# Editing an antibody Fv against ThiS

The target was the sulfur carrier protein ThiS from Gammaproteobacteria.

Target sequence: MNILVNGLEVSVSGSRLGSILEELGYVNRVLVTAVNGDFVSVQKRDEFEIKSADKIEVLVPMQGG

Starting Fv, numbered sequentially along each chain: VH: QVQLQESGPGLVKPSQTLSLTCSFSGFSLDDSDVLVGWIRQPSGKGLEWLAYIDYDDDNSYNPSLKSRLTISKDTSKNQVSLKITSVTAADTAVYFCARFTDEGFDYWGQGTLVTVSS VL: DIQMTQSTSSLSASVGDRVTITCRASQRVSKVVAWYQQKPGKAVKLLIYYENKLHSGVPSRFSGSGSGTDYTLTISSLQQEDFATYFCQQLYGYPFTFGQGTKLEIK

Backbone model:
């Protein structure tokens, strides 16, 4: 399905936010995530369903390394 | 149950290195969903983020201070340490350690005052 | 760096008042804003994260709102224990900066 991640269109095979984040390489780190402007906690990502054209925001606090 | 506590020297002379230790309980830095970081507050002033470190020894520093900061951890002791080199009076502040998660800095220590005085 | 501006440094109020504290970002921060409470000699407490989400254990009289560059913390009925200094923080762009603080004082 096609979704937006940080304003960029990407094609993903997963349907849950947690699995989509793994597919995109966001693993083993603190992330701040939101779907369509609504925060999704780390505990809810594996059960949160993503639909085509959804807007995902992913923030990785660890920068500057 | 999450608790953090800072310890530091209280008084440091200019040009020396300031060393701080954060001891924590109720969580572990083995968890990739948490970071531990340092924030300071000069007297009567606002809060300034300094650094944080994750389970994998990745770290981030405030760019304005990066050349003087070193953060490190000892996961087996549940401790994180911060060193600030070449201190001046501008480094006089209350220093906090805090846990960082996807909510932000969700649990803080009480802070420790460090005074840089000749 | 993204600047967070709390235009009011000090605010006087009475128990029972509705209080609003504002914070403006120098650029859009996409709701990645937290609010903290600080009392002298005590650990800082997280109140609100991601614009309007209540941290665990925070009383429901605290609420957050905002979008783009303008964010607010509201206390709907001020209690004696709410007299403190309040800081906003953006977590959108590195480095993560705080507002200067708003001290809420007894009238």

All structures and binding effects were predicted by computer, and none was measured.

## Around the target's C-terminal tail

The first mutant carried VH L35A, in CDR-H1, and its predicted effect was positive. The leucine had packed against target V30 and M62, whereas the alanine only grazed V30. VH D33 gained a contact with target V42, while VH Y52 and D54 let go of target M62. The smaller side chain may have allowed the interface to settle differently. This mutant became the reference, the design on which further edits were made.

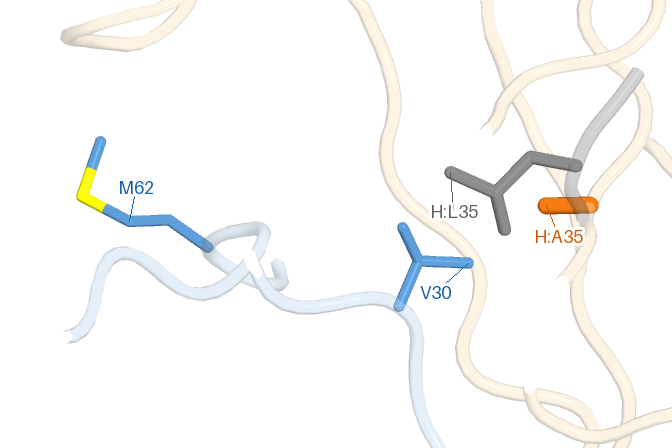
VH L35A beside target V30 and M62, with the old side chain in gray, the new one in orange and target residues in blue. The close-ups each come from a single predicted structure, whose polar contacts are dashed; a bond that most other predictions lack is treated as absent in the text.

Next came VL Y92V in CDR-L3, with a neutral predicted effect. The tyrosine had rested on target L59, and the valine merely brushed target V60, P61 and M62. VH Y52 lost target P61, but VL Y94 gained a backbone-to-backbone hydrogen bond with target M62, perhaps offsetting the losses. The edit was not kept.

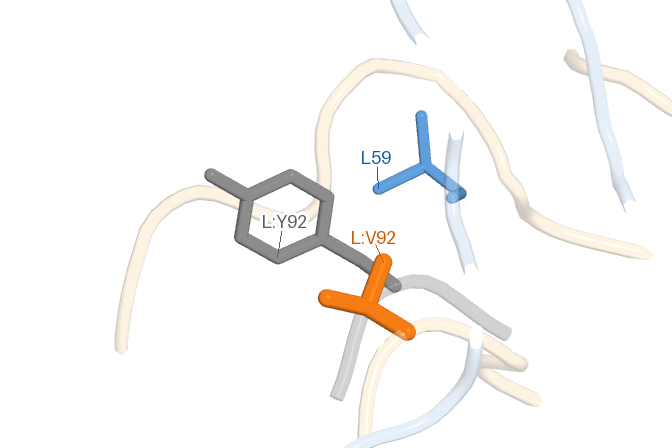
VL Y92V beside target L59.

VH D58T, in CDR-H2, was also neutral in the prediction. The aspartate had formed a salt bridge with target R29 and had both packed against and hydrogen-bonded to target Q63. The uncharged threonine hydrogen-bonded to R29 instead and, along with VH Y52, leaned on target M62. It looked like an even trade, and the reference stayed.

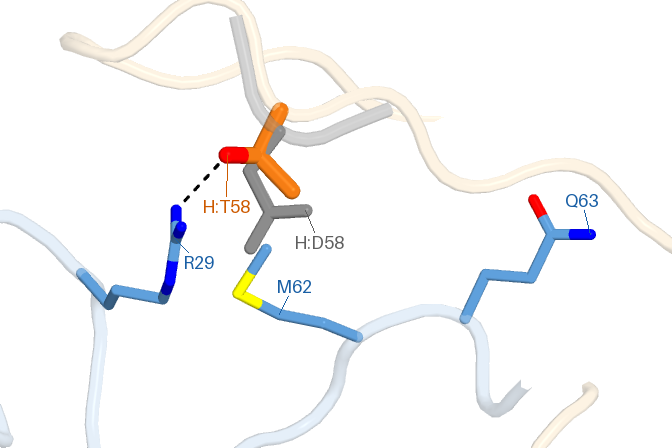
VH D58T with target R29, M62 and Q63.

For VH S60K, in the same loop, the predicted effect was neutral. The serine's hydrogen bond to the backbone of target M62 gave way to a glancing contact with target Q63. VL Y92 and Y94 formed backbone hydrogen bonds with M62, possibly in compensation, while VH Y52 lost target P61 and VL Y50 lost target A34. Serine was retained.

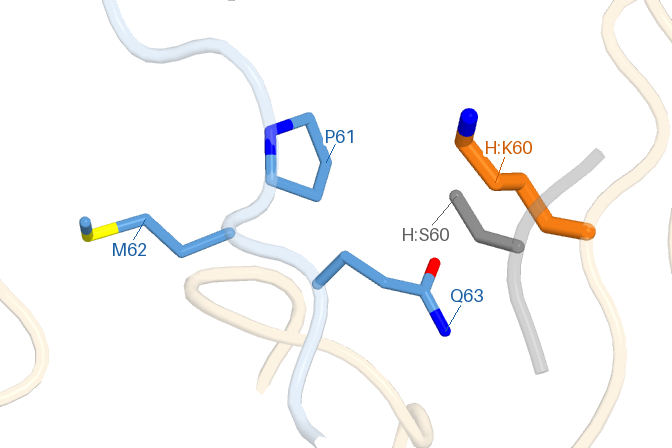
VH S60K with target P61, M62 and Q63.

## From target F39 to the target's N28 loop

The framework edit VL Y49P had a strongly negative predicted effect. The tyrosine had packed against target F39, and with proline there the complex could not be modelled with confidence. Proline removes the aromatic ring and also constrains the backbone, so either change could have been responsible. The edit was dropped.

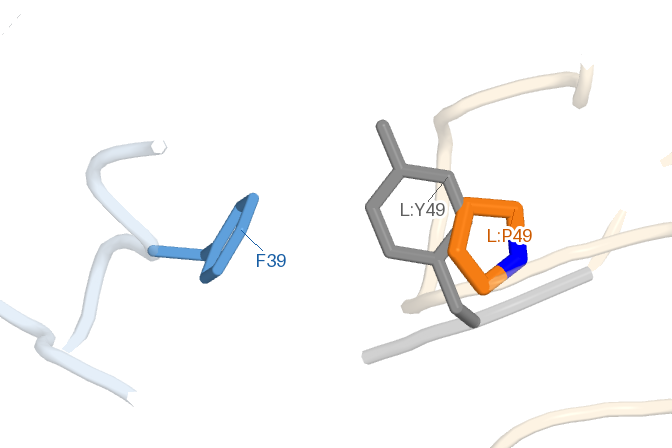
VL Y49P beside target F39.

In CDR-H1, VH S32P gave a neutral predicted effect. Serine and proline both lay against target N28, suggesting that this contact had no need of a hydroxyl group. The reference was unchanged.

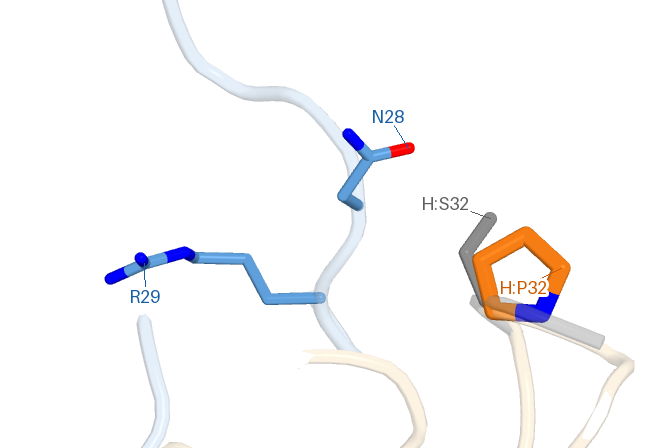
VH S32P with target N28 and R29.

With VH N59I, in CDR-H2, the predicted effect was negative. The asparagine had only skimmed target Q63 and G64, and the isoleucine made no lasting contact. VH Y55 gained packing and a hydrogen bond to the backbone at target R29, but VH S32, VH Y52 and VL Y50 lost target N28, P61 and A34, respectively. The cost was probably indirect, perhaps through a shift in the loop, and asparagine stayed.

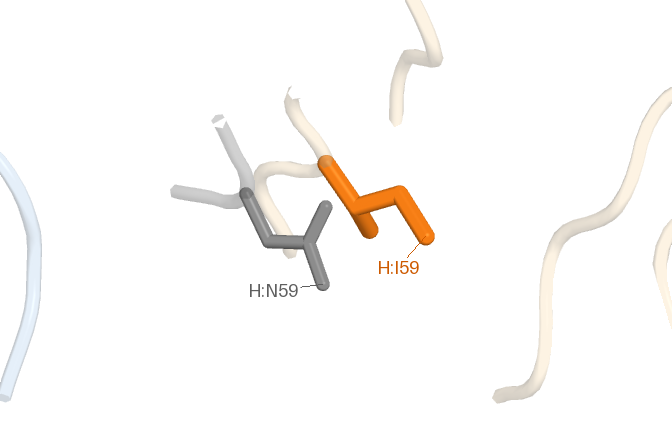
VH N59I, with no target residue near enough to be drawn.

VH Y55A, also in CDR-H2, had a negative predicted effect. The tyrosine had packed against target N28, whereas the alanine held no steady contact, and VH Y52 also came away from target P61. Trimming the side chain to a methyl group may have unsettled its surroundings. The edit was set aside.

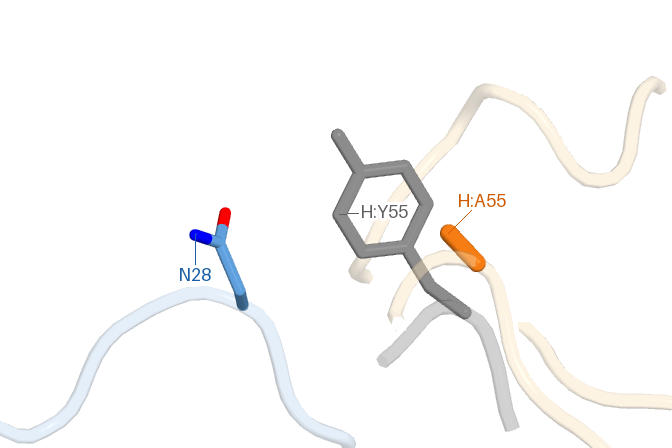
VH Y55A beside target N28.

At the same position, VH Y55F was predicted to be neutral. Phenylalanine met target N28 as tyrosine had, so the hydroxyl appeared dispensable. The reference kept its tyrosine.

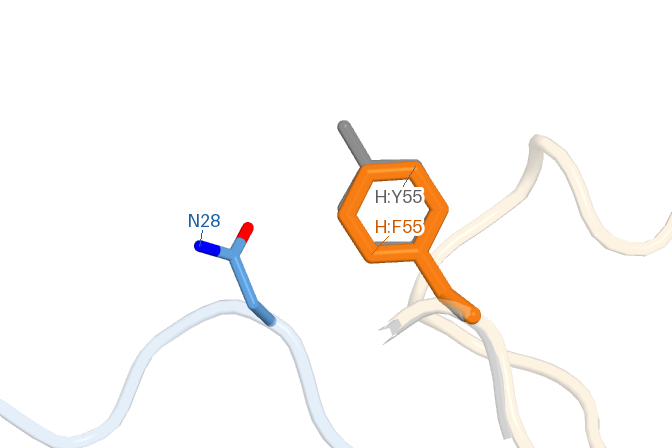
VH Y55F beside target N28.

Then came VL Y50G in CDR-L2, and the predicted effect was strongly negative. The tyrosine had covered a hydrophobic patch formed by target V32 and A34, on a strand, and target F39, in a loop. Glycine scarcely reached F39, and a new contact between VL K53 and that residue did not make up the difference. Uncovering the patch was the likely cost, and the edit was discarded.

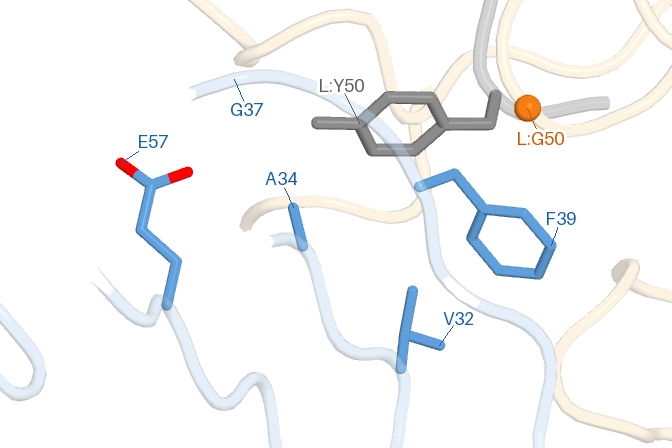
VL Y50G with target V32, A34, G37, F39 and E57.

## CDR-H2, CDR-L2 and CDR-H1

The predicted effect of VH Y52H, in CDR-H2, was neutral. The tyrosine had packed against target P61, while the histidine found no stable partner. That ring contact seemed to contribute little, and the reference stood.

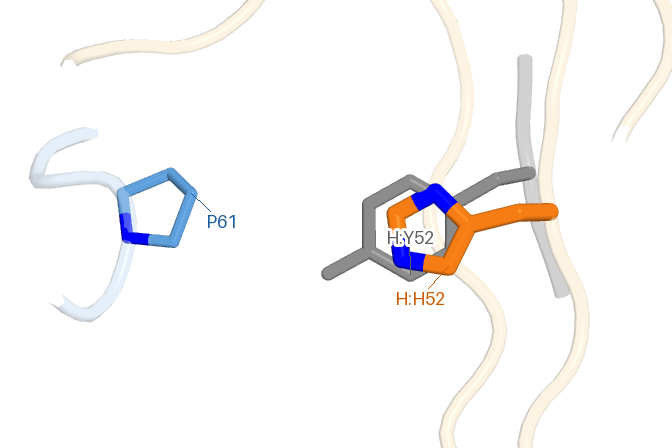
VH Y52H beside target P61.

VH Y52V followed, with a positive predicted effect. Where the tyrosine had met target P61, the valine packed against target M62. VH D54 and F100 also reached M62, and VL Y94 reached target G64, although VL Y50 lost target A34 and VL Y92 lost target L59. Since histidine had brought no gain, removing the tyrosine was apparently not enough. A compact, nonpolar side chain probably gave the flexible methionine both room and a surface to lie on. This mutant, still carrying VH L35A, became the reference.

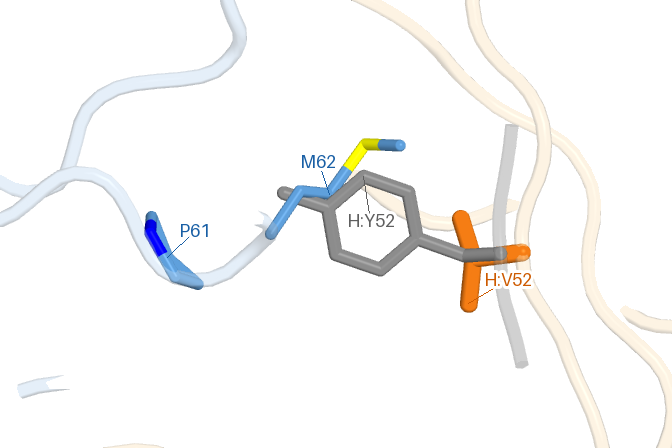
VH Y52V with target P61 and M62.

Back in CDR-L2, VL Y50F came out neutral in the prediction. Both rings packed against target V32 and F39. Together with the glycine mutant, this suggested that the patch needed the ring's hydrophobic bulk much more than its hydroxyl. The edit was not carried forward.

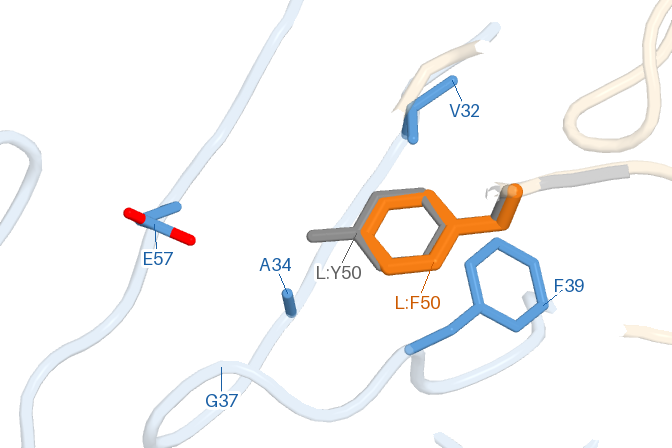
VL Y50F with target V32, A34, G37, F39 and E57.

For VH D33W, in CDR-H1, the predicted effect was neutral. Aspartate and tryptophan each rested against V42, on a target helix, and the much larger ring found no additional partner. Aspartate remained.

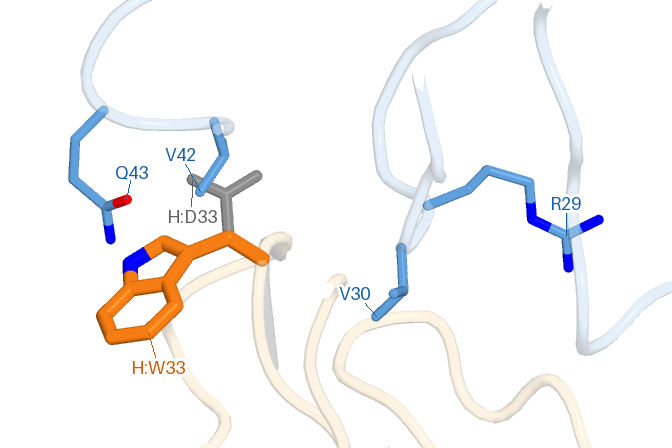
VH D33W with target R29, V30, V42 and Q43.

VH Y55N, in CDR-H2, had a neutral predicted effect and was not kept. Asparagine gave up the packing against target N28, just as alanine had, so that loss alone could not explain the alanine result. The two mutants had been built on different references, and the contacts left open whether the side chain or the background made the difference.

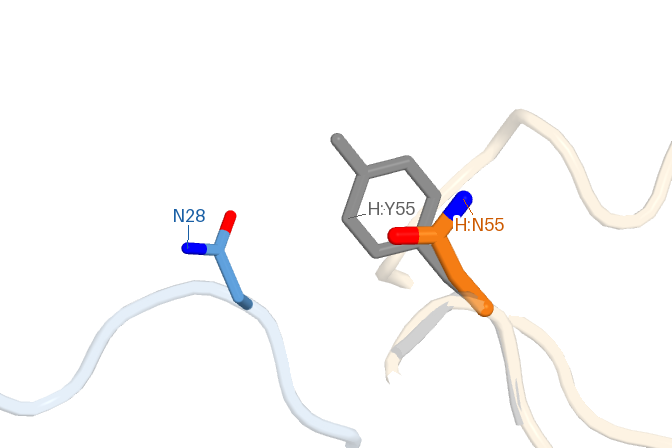
VH Y55N beside target N28.

## CDR-L3 and CDR-H3

With VL F96P, in CDR-L3, the predicted effect was positive. The phenylalanine had packed against target P61, and the proline met target M62 instead. VH W49, in the framework, and VH F105, in CDR-H3, also closed in on the methionine as VH D54 withdrew from it, and VL Y92 regained target L59. The smaller ring plausibly let M62 settle into a more hydrophobic pocket between VH and VL. This mutant became the reference.

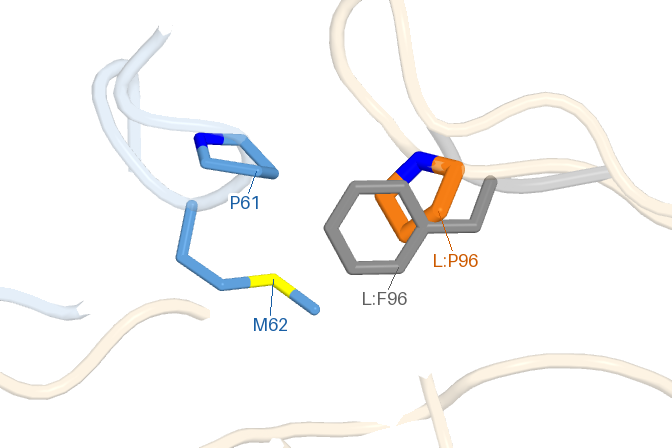
VL F96P with target P61 and M62.

In CDR-H3, VH T101I had a neutral predicted effect. Threonine and isoleucine each only grazed target V30, so the added hydrophobic surface seemed to go unused. The reference did not change.

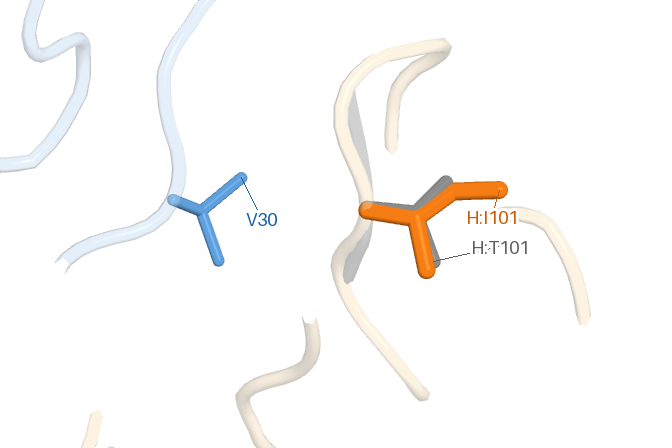
VH T101I beside target V30.

## The whole interface

The best design combined VH L35A, VH Y52V and VL F96P. Relative to the start, their joint predicted effect was strongly positive, and the interface was modelled with confidence.

Final Fv: VH: QVQLQESGPGLVKPSQTLSLTCSFSGFSLDDSDVAVGWIRQPSGKGLEWLAVIDYDDDNSYNPSLKSRLTISKDTSKNQVSLKITSVTAADTAVYFCARFTDEGFDYWGQGTLVTVSS VL: DIQMTQSTSSLSASVGDRVTITCRASQRVSKVVAWYQQKPGKAVKLLIYYENKLHSGVPSRFSGSGSGTDYTLTISSLQQEDFATYFCQQLYGYPPTFGQGTKLEIK

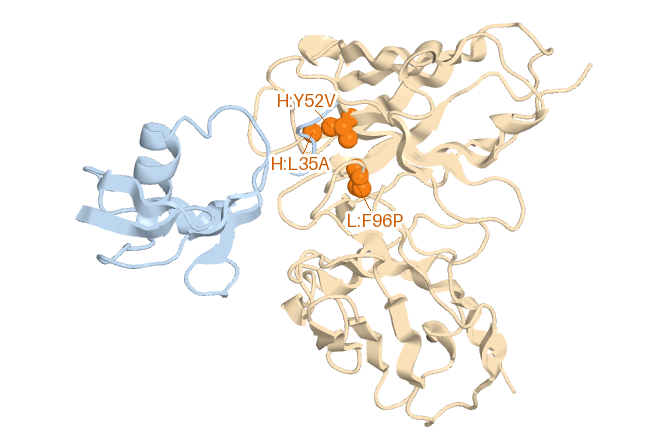
The whole final complex, with the target in pale blue, the Fv in pale orange and the side chains changed by VH L35A, VH Y52V and VL F96P as orange spheres.

So what did ThiS want from a binder? First, the predictions favored a roomy, largely hydrophobic pocket for target M62. In the best design it was lined by VH W49, V52, F100 and F105 and by VL Y94 and P96, with VH S60 hydrogen-bonding to the methionine's backbone. Compact nonpolar residues at VH 35, VH 52 and VL 96 did better than the bulkier ones they replaced.

Around target F39, the predictions favored aromatic rings: tyrosine at VL 49, and tyrosine or phenylalanine at VL 50. The modelled interface also paired acidic side chains with the target's arginines, VH D54 and D58 with R29 and VH D102 with R45. Threonine served about as well at VH 58, however, and the other two positions were never edited.

The changes to avoid, by these predictions, were proline at VL 49 and glycine at VL 50 above all, followed by isoleucine at VH 59 and alanine at VH 55. Extra bulk at VH 33, VH 60 or VH 101 brought no computed benefit. The favored binder kept its rings against target F39 and left room for target M62.